# Designing a nanobody against the toxin RelE

The target is the bacterial addiction module toxin RelE: MKYKIEITEDVKTDLSWFKAQERKEILTGIKEQLLHEPMKETRNRKKLRDNSVAPWELRLGKYRIFYQVDNDIVTVVVISVGMKKHNILYIRGKEIKI

The starting nanobody, numbered sequentially along its chain: EVQLVESGGGLVQAGESLRLSCAASGSTSNILNMGWYRQPPGKQREGVAAIFPGGSTNYAESVKGRFAISKANAKNTVYLQMNSLRPEDTAVYYCKVLRIRRDYWGQGTQVTVSS

Computed backbone of the complex, before any changes:
Amino acid sequence: MKYKIEITEDVKTDLSWFKAQERKEILTGIKEQLLHEPMKETRNRKKLRDNSVAPWELRLGKYRIFYQVDNDIVTVVVISVGMKKHNILYIRGKEIKI
Amino acid sequence: EVQLVESGGGLVQAGESLRLSCAASGSTSNILNMGWYRQPPGKQREGVAAIFPGGSTNYAESVKGRFAISKANAKNTVYLQMNSLRPEDTAVYYCKVLRIRRDYWGQGTQVTVSS
């Protein structure tokens, strides 16, 4: 089953903090990893405990993509995109604790 | 907490139209989408339409071209315009708000389409 991927205006803003090459890597990885079985835990897809960011995390190297799944309309909603630097998560240059 | 109140359901003839409304109240921040879901008699609940904060929409294939979702942001209200109704559209229709951690559901409104 193939999911529709919804990228919000907030995420477009998150992505603007990355270089064009990095944005392409992130978007490609989102399509490759989340089009199918976005709610199946794998090495790269993790269900998160309660937090202020999202219920799901996709790991693409240093990049972190936070998402929710509306399974009843077969849609992945990307909530935030950030990166890890020295084991600290940054979204739009701000340190975020999960 | 979010409370959702649906209205606009009823009995109609095939080919007619209905408009459903869903008013959201309470804590309405961090909404990822608002949408309509339906449970036909004896079947599993299924998605119908959703609208996202940026205005994009998503529809089930079975309703594309017949149903239209819209939102009145100032009223925290989402609408489902249902045109060219068919007997297979008969279901309890639920409004849902998806937030980051959980979803919230209305109590449902019955739509019955007679042939």

All structures and outcomes here are computed predictions, not laboratory measurements.

## Candidate 1

In the binder's CDR3, K96 forms a salt bridge with target D70, I100 touches target I79, and R101 hydrogen-bonds to target N51's backbone. What follows from K to E at position 96, I to S at 100 and R to F at 101?

Prediction: Binding is far less likely, by the model, and no reliable pose emerges. Glutamate may repel D70, though the swaps cannot be judged separately.

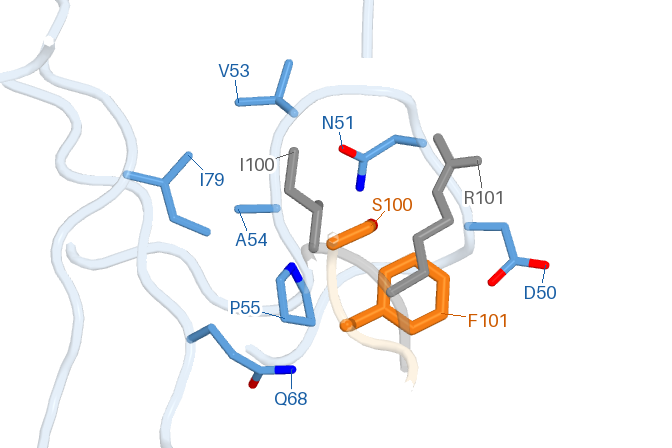
The swaps at 100 and 101 overlaid on the earlier pose near target N51 and I79, with old side chains gray, new ones orange and target residues blue. Throughout, dashed lines are the polar contacts of just the one model drawn; a bond that most other predictions lack is treated as absent in the text.

## Candidate 2

Binder F52, in CDR2, rests against target E6 and T75. How does F to I at position 52 fare?

Prediction: It is computed to be strongly unfavorable, leaving the pose uncertain. Branched isoleucine probably cannot cover the strands as a flat ring does.

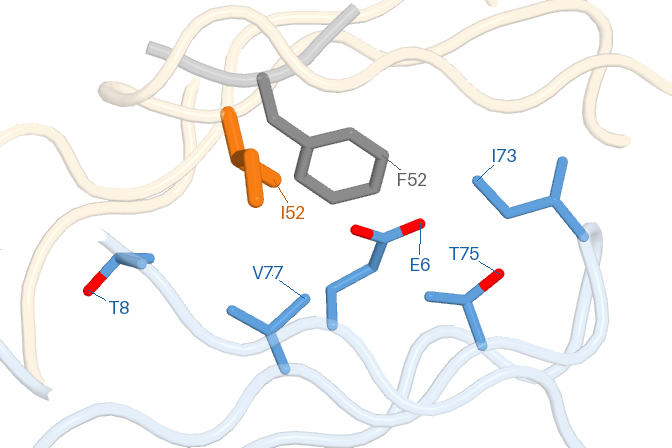
F to I at position 52, near target E6, T75 and V77.

## Candidate 3

Binder L32, in CDR1, touches target Q68, V77 and I79; binder N58 meets target K4 and T75; binder I100 meets target I79. What about L to S at position 32, N to D at 58 and I to Q at 100?

Prediction: The candidate is much less likely to bind, by the model, which cannot place it reliably. Losing hydrophobic cover around I79 may contribute.

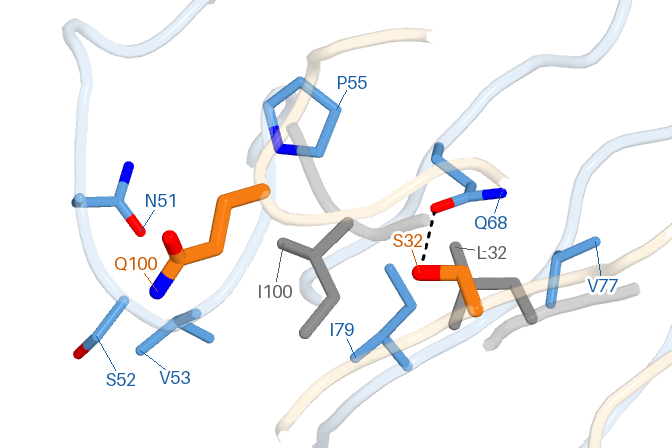
The swaps at 32 and 100, near target Q68, V77 and I79.

## Candidate 4

Binder R99 only grazes target Q68. Does R to K at position 99 matter?

Prediction: The swap is computed to be favorable, and this becomes the current lead. K99's backbone hydrogen-bonds to Q68, while binder A50 and N58 reach target I73. Some other contacts fade, suggesting that the nanobody settles differently.

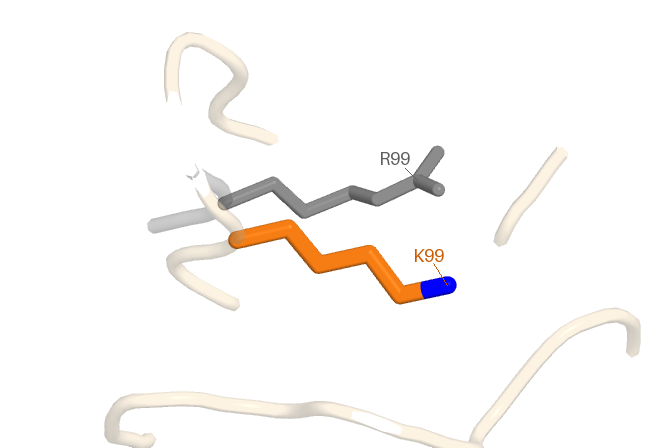
R to K at position 99, with no target residue close enough to draw.

## Candidate 5

In CDR2, binder P53 and G54 lack steady contacts, while S56 hydrogen-bonds to target K4 and E6. What comes of P to Q at position 53, G to L at 54 and S to N at 56?

Prediction: Binding is more likely, by the model, and all three carry forward. Q53 meets target T8 and hydrogen-bonds to E9's backbone, L54 touches target I7 and E9, and N56 keeps the E6 bond. Together, the longer side chains probably widen the interface.

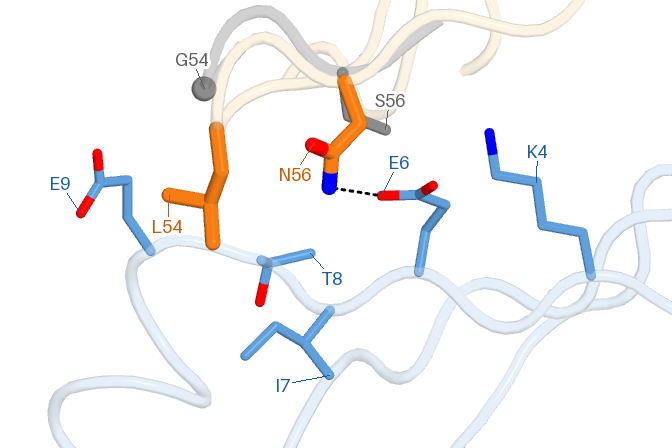
The swaps at 54 and 56, near target E6, I7 and E9.

## Candidate 6

Binder D103, in CDR3, has no lasting target contact. What does D to S at position 103 do?

Prediction: The computed effect is neutral, so the current lead stays. S103 also makes no steady contact, and a new salt bridge from binder R101 to target D50 brings no evident gain.

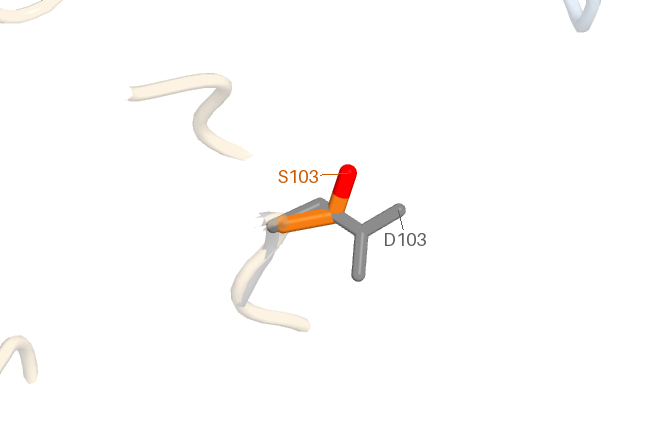
D to S at position 103, with no target residue close enough to draw.

## Candidate 7

Binder Q53 meets target T8 and E9, and K99 bonds to target Q68. Binder R101 now contacts target L48, R49, N51, A54, P55 and Q68, largely through hydrogen bonds. What about Q to H at position 53, K to Q at 99 and R to N at 101?

Prediction: The set is computed to be very unfavorable, with no dependable pose. Any of the swaps could be responsible.

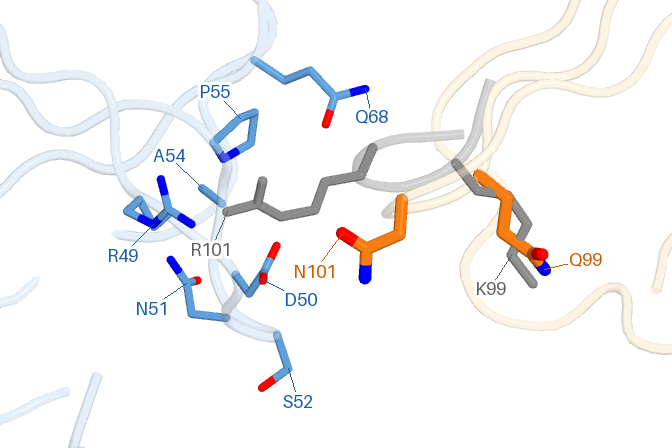
The swaps at 99 and 101 overlaid on the earlier pose, near target N51, P55 and Q68.

## Candidate 8

Binder T57, in CDR2, hydrogen-bonds through its backbone to target K4. How does T to A at position 57 fare?

Prediction: Binding is about as likely as before, by the model, and the swap is not kept. The K4 bond disappears, so it seems dispensable.

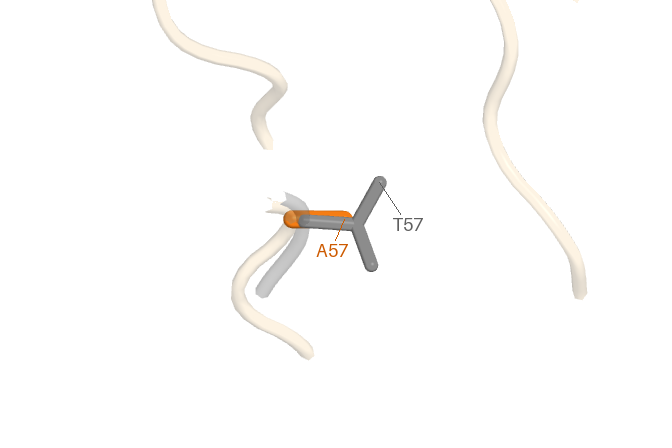
T to A at position 57, with no target residue close enough to draw.

## Candidate 9

Binder M34, in CDR1, has no steady contact, T57 bonds to target K4, and R101 reaches target Q68 and several residues from L48 to P55. What follows from M to I at position 34, T to A at 57 and R to G at 101?

Prediction: The combination is computed to be favorable and becomes the current lead. I34 and A57 make no steady contact, and G101 keeps only the Q68 backbone bond. The binder's framework regains a salt bridge (R45) and a backbone bond (G47) with target D72, perhaps by reseating. The swap at 57 was neutral alone, but credit remains unassigned.

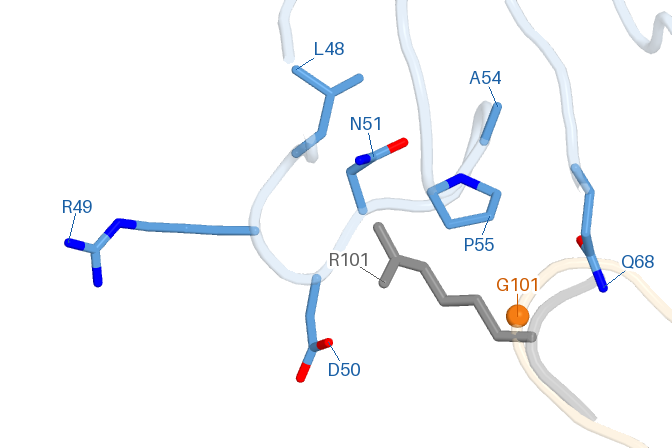
R to G at position 101, near target N51, P55 and Q68.

## Candidate 10

Binder L32 touches target V77 and I79, binder Q53 meets target T8 and E9, and binder N58 meets target K4 and T75. What about L to I at position 32, Q to T at 53 and N to Y at 58?

Prediction: By the model, binding is far less likely. I32 loses I79, T53 loses its contacts, and Y58 trades K4 and the T75 hydrogen bond for target I73. These losses probably add up.

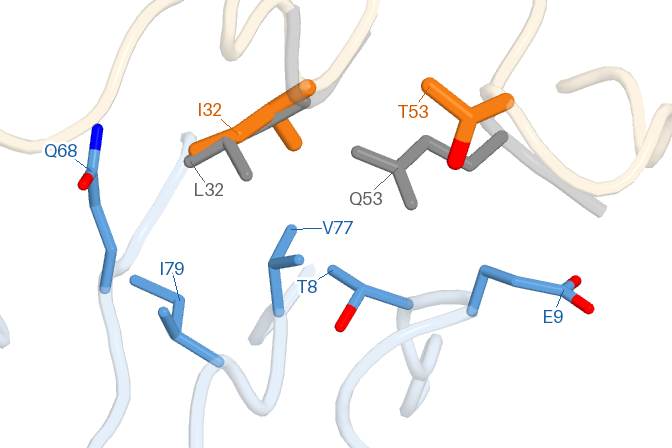
The swaps at 32 and 53, near target T8, E9, V77 and I79.

## Candidate 11

Binder A50, K99 and I100 contact target I73, Q68 and I79, respectively. What comes of A to L at position 50, K to D at 99 and I to F at 100?

Prediction: These swaps are computed to be highly unfavorable, and the pose becomes uncertain. Crowding or the reversed charge could be responsible.

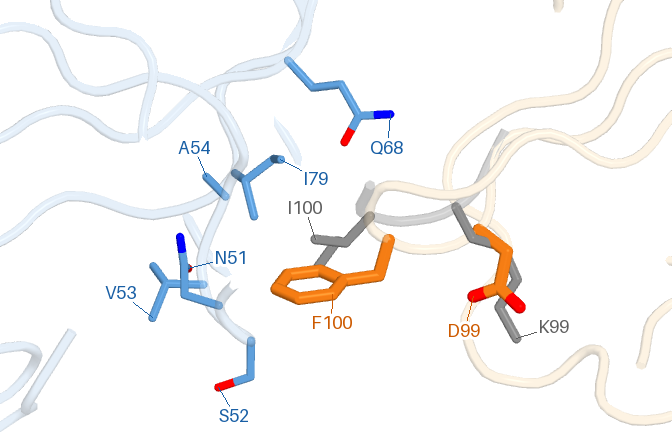
The swaps at 99 and 100 overlaid on the earlier pose, near target Q68 and I79.

## Candidate 12

Binder I100 leans on target I79. How does I to V at position 100 compare?

Prediction: The model sees little difference, and isoleucine stays. Valine still reaches I79, so a smaller branched hydrophobic residue apparently suffices.

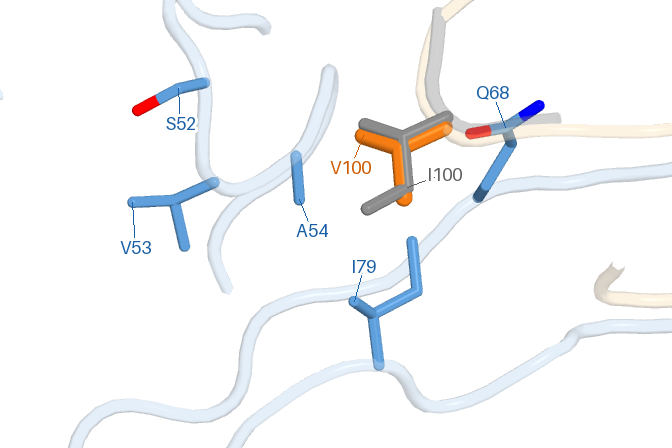
I to V at position 100, near target I79.

## Candidate 13

Binder G101 hydrogen-bonds through its backbone to target Q68. What does G to N at position 101 do?

Prediction: It is computed to be neutral, and glycine stays. N101 keeps that bond and adds contacts with target N51 and P55, which appear to contribute little.

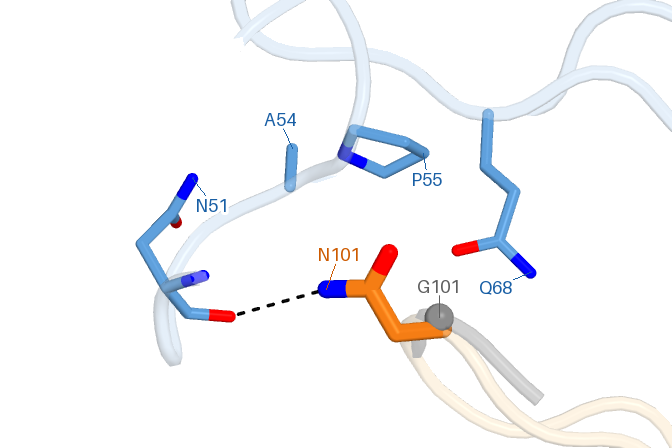
G to N at position 101, near target N51, P55 and Q68.

## Candidate 14

Binder L54 now touches target I7, E9 and K12. What about L to Y at position 54?

Prediction: This candidate is much less likely to bind, by the model. Tyrosine retains E9 and K12 but trades I7 for T8. Its rigid ring may fit poorly where the target's strand gives way to a helix.

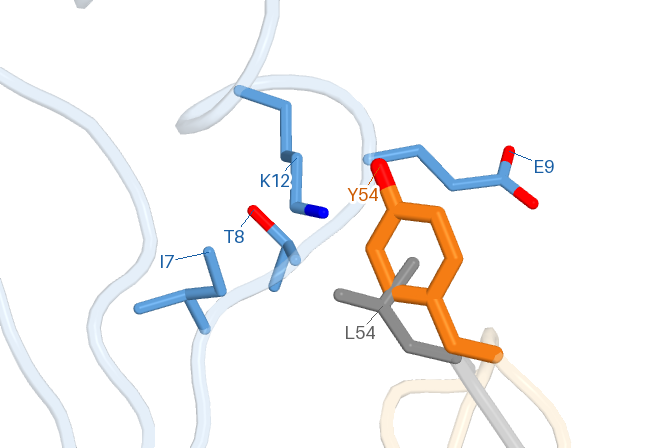
L to Y at position 54, near target I7, T8, E9 and K12.

## Candidate 15

Binder Y59, in CDR2, just brushes target I73. How does Y to R at position 59 fare?

Prediction: The swap is computed to be unfavorable. R59 makes no steady contact, and binder A50 loses I73. Tyrosine may support the local structure, though the contacts leave this unclear.

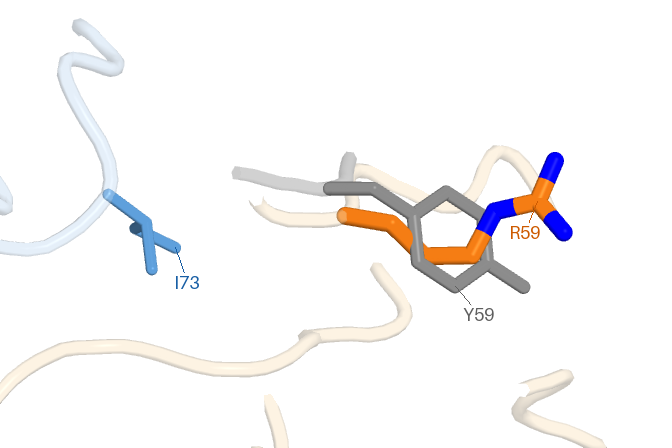
Y to R at position 59, near target I73.

## Candidate 16

Binder N33 hydrogen-bonds to target D70, binder F52 covers target E6, T75 and V77, and binder I100 meets target I79. What follows from N to G at position 33, F to K at 52 and I to V at 100?

Prediction: Binding becomes far less likely, by the model, with no trustworthy pose. Valine was tolerated alone, so suspicion falls on the lost ring and hydrogen bond.

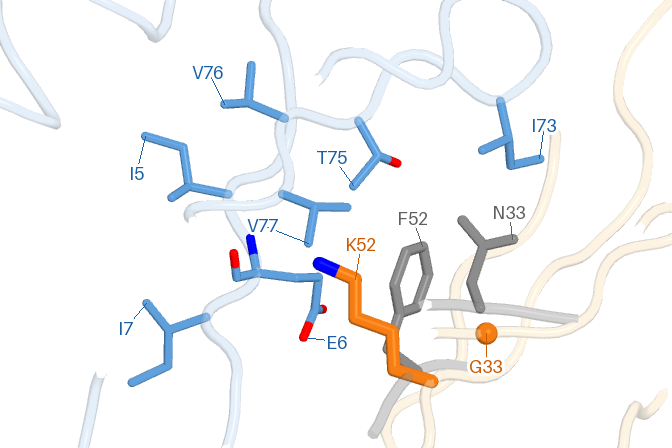
The swaps at 33 and 52 overlaid on the earlier pose, near target E6, T75 and V77.

## Candidate 17

Binder F52 lies against target E6, T75 and V77. What does F to Y at position 52 do?

Prediction: It is computed to be unfavorable. The same contacts persist, so they do not explain the drop; the added hydroxyl may be costly to bury.

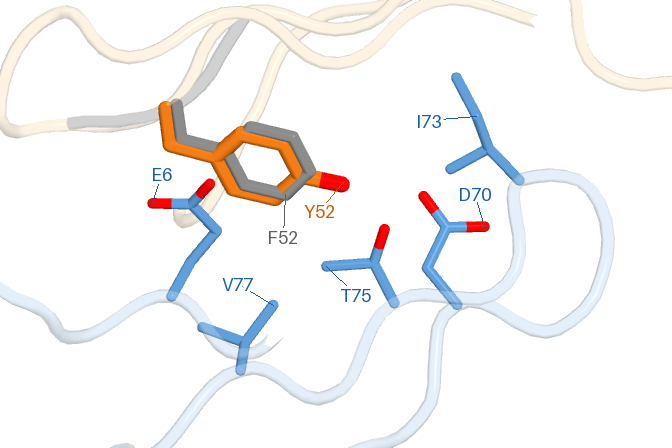
F to Y at position 52, near target E6, T75 and V77.

## Candidate 18

Binder F52 covers target E6, T75 and V77, binder L54 meets target I7, E9 and K12, and binder Y59 skims target I73. What about F to W at position 52, L to A at 54 and Y to I at 59?

Prediction: The model makes binding much less likely. W52 keeps its partners, but A54 and I59 make no steady contact, and binder L32 loses target V77 and I79. The bulkier ring may displace the binder, though no swap is isolated.

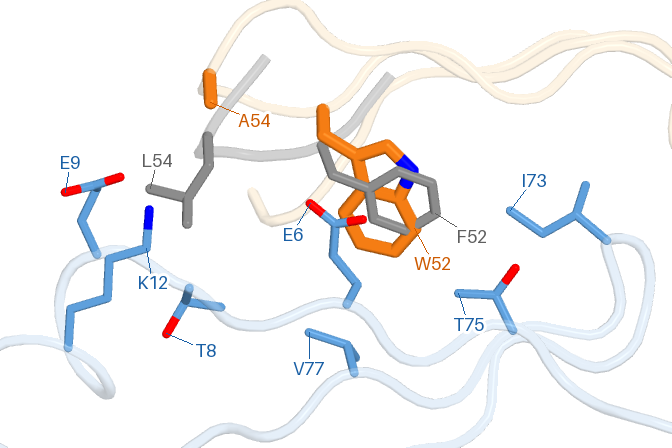
The swaps at 52 and 54, near target E6, E9, K12 and V77.

## Candidate 19

In the current lead, binder F52 touches target V77 as well as E6 and T75. How does F to I at position 52 fare in this setting?

Prediction: It is again computed to be strongly unfavorable, without a reliable pose. The added CDR2 contacts apparently cannot replace the ring.

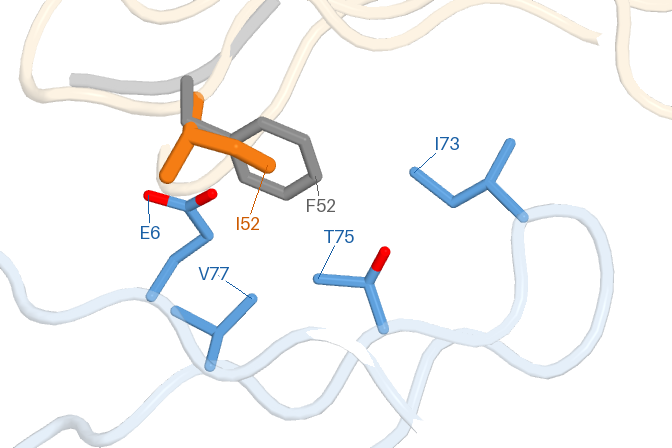
F to I at position 52, near target E6, T75 and V77.

## What RelE wants from a binder

The best design is candidate 9, which includes the swaps from candidates 4 and 5. It has a confident predicted interface and is far more likely to bind than the start, by the model.

Its sequence: EVQLVESGGGLVQAGESLRLSCAASGSTSNILNIGWYRQPPGKQREGVAAIFQLGNANYAESVKGRFAISKANAKNTVYLQMNSLRPEDTAVYYCKVLKIGRDYWGQGTQVTVSS

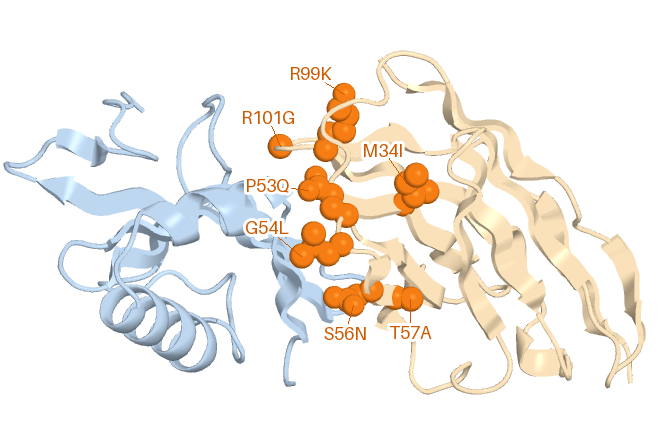
The final complex, with the target pale blue, the binder pale orange and side chains that differ from the start as orange spheres.

The predictions favor close-fitting hydrophobic side chains on RelE's strands: phenylalanine at binder position 52 over target E6, T75 and V77, leucine at 54 against target I7, E9 and K12, and isoleucine or valine at 100 against target I79. Binder L32 covers target V77 and I79, though it was never swapped alone.

Polar contacts surround these, with support from modelled poses and combined swaps only. Binder N33, Y37 and K96 engage target D70, and binder R45 and G47 hold target D72. Binder Q53, N56 and N58 hydrogen-bond to target E9, E6 and T75, respectively. Backbone at binder positions 99 and 101 bonds to target Q68; lysine is favored over arginine at 99, while glycine or asparagine serves at 101.

The predictions argue against isoleucine or tyrosine at 52, tyrosine at 54, arginine at 59 and, less certainly, an acidic residue facing target D70. They favor a side chain that fits over one that merely adds contacts.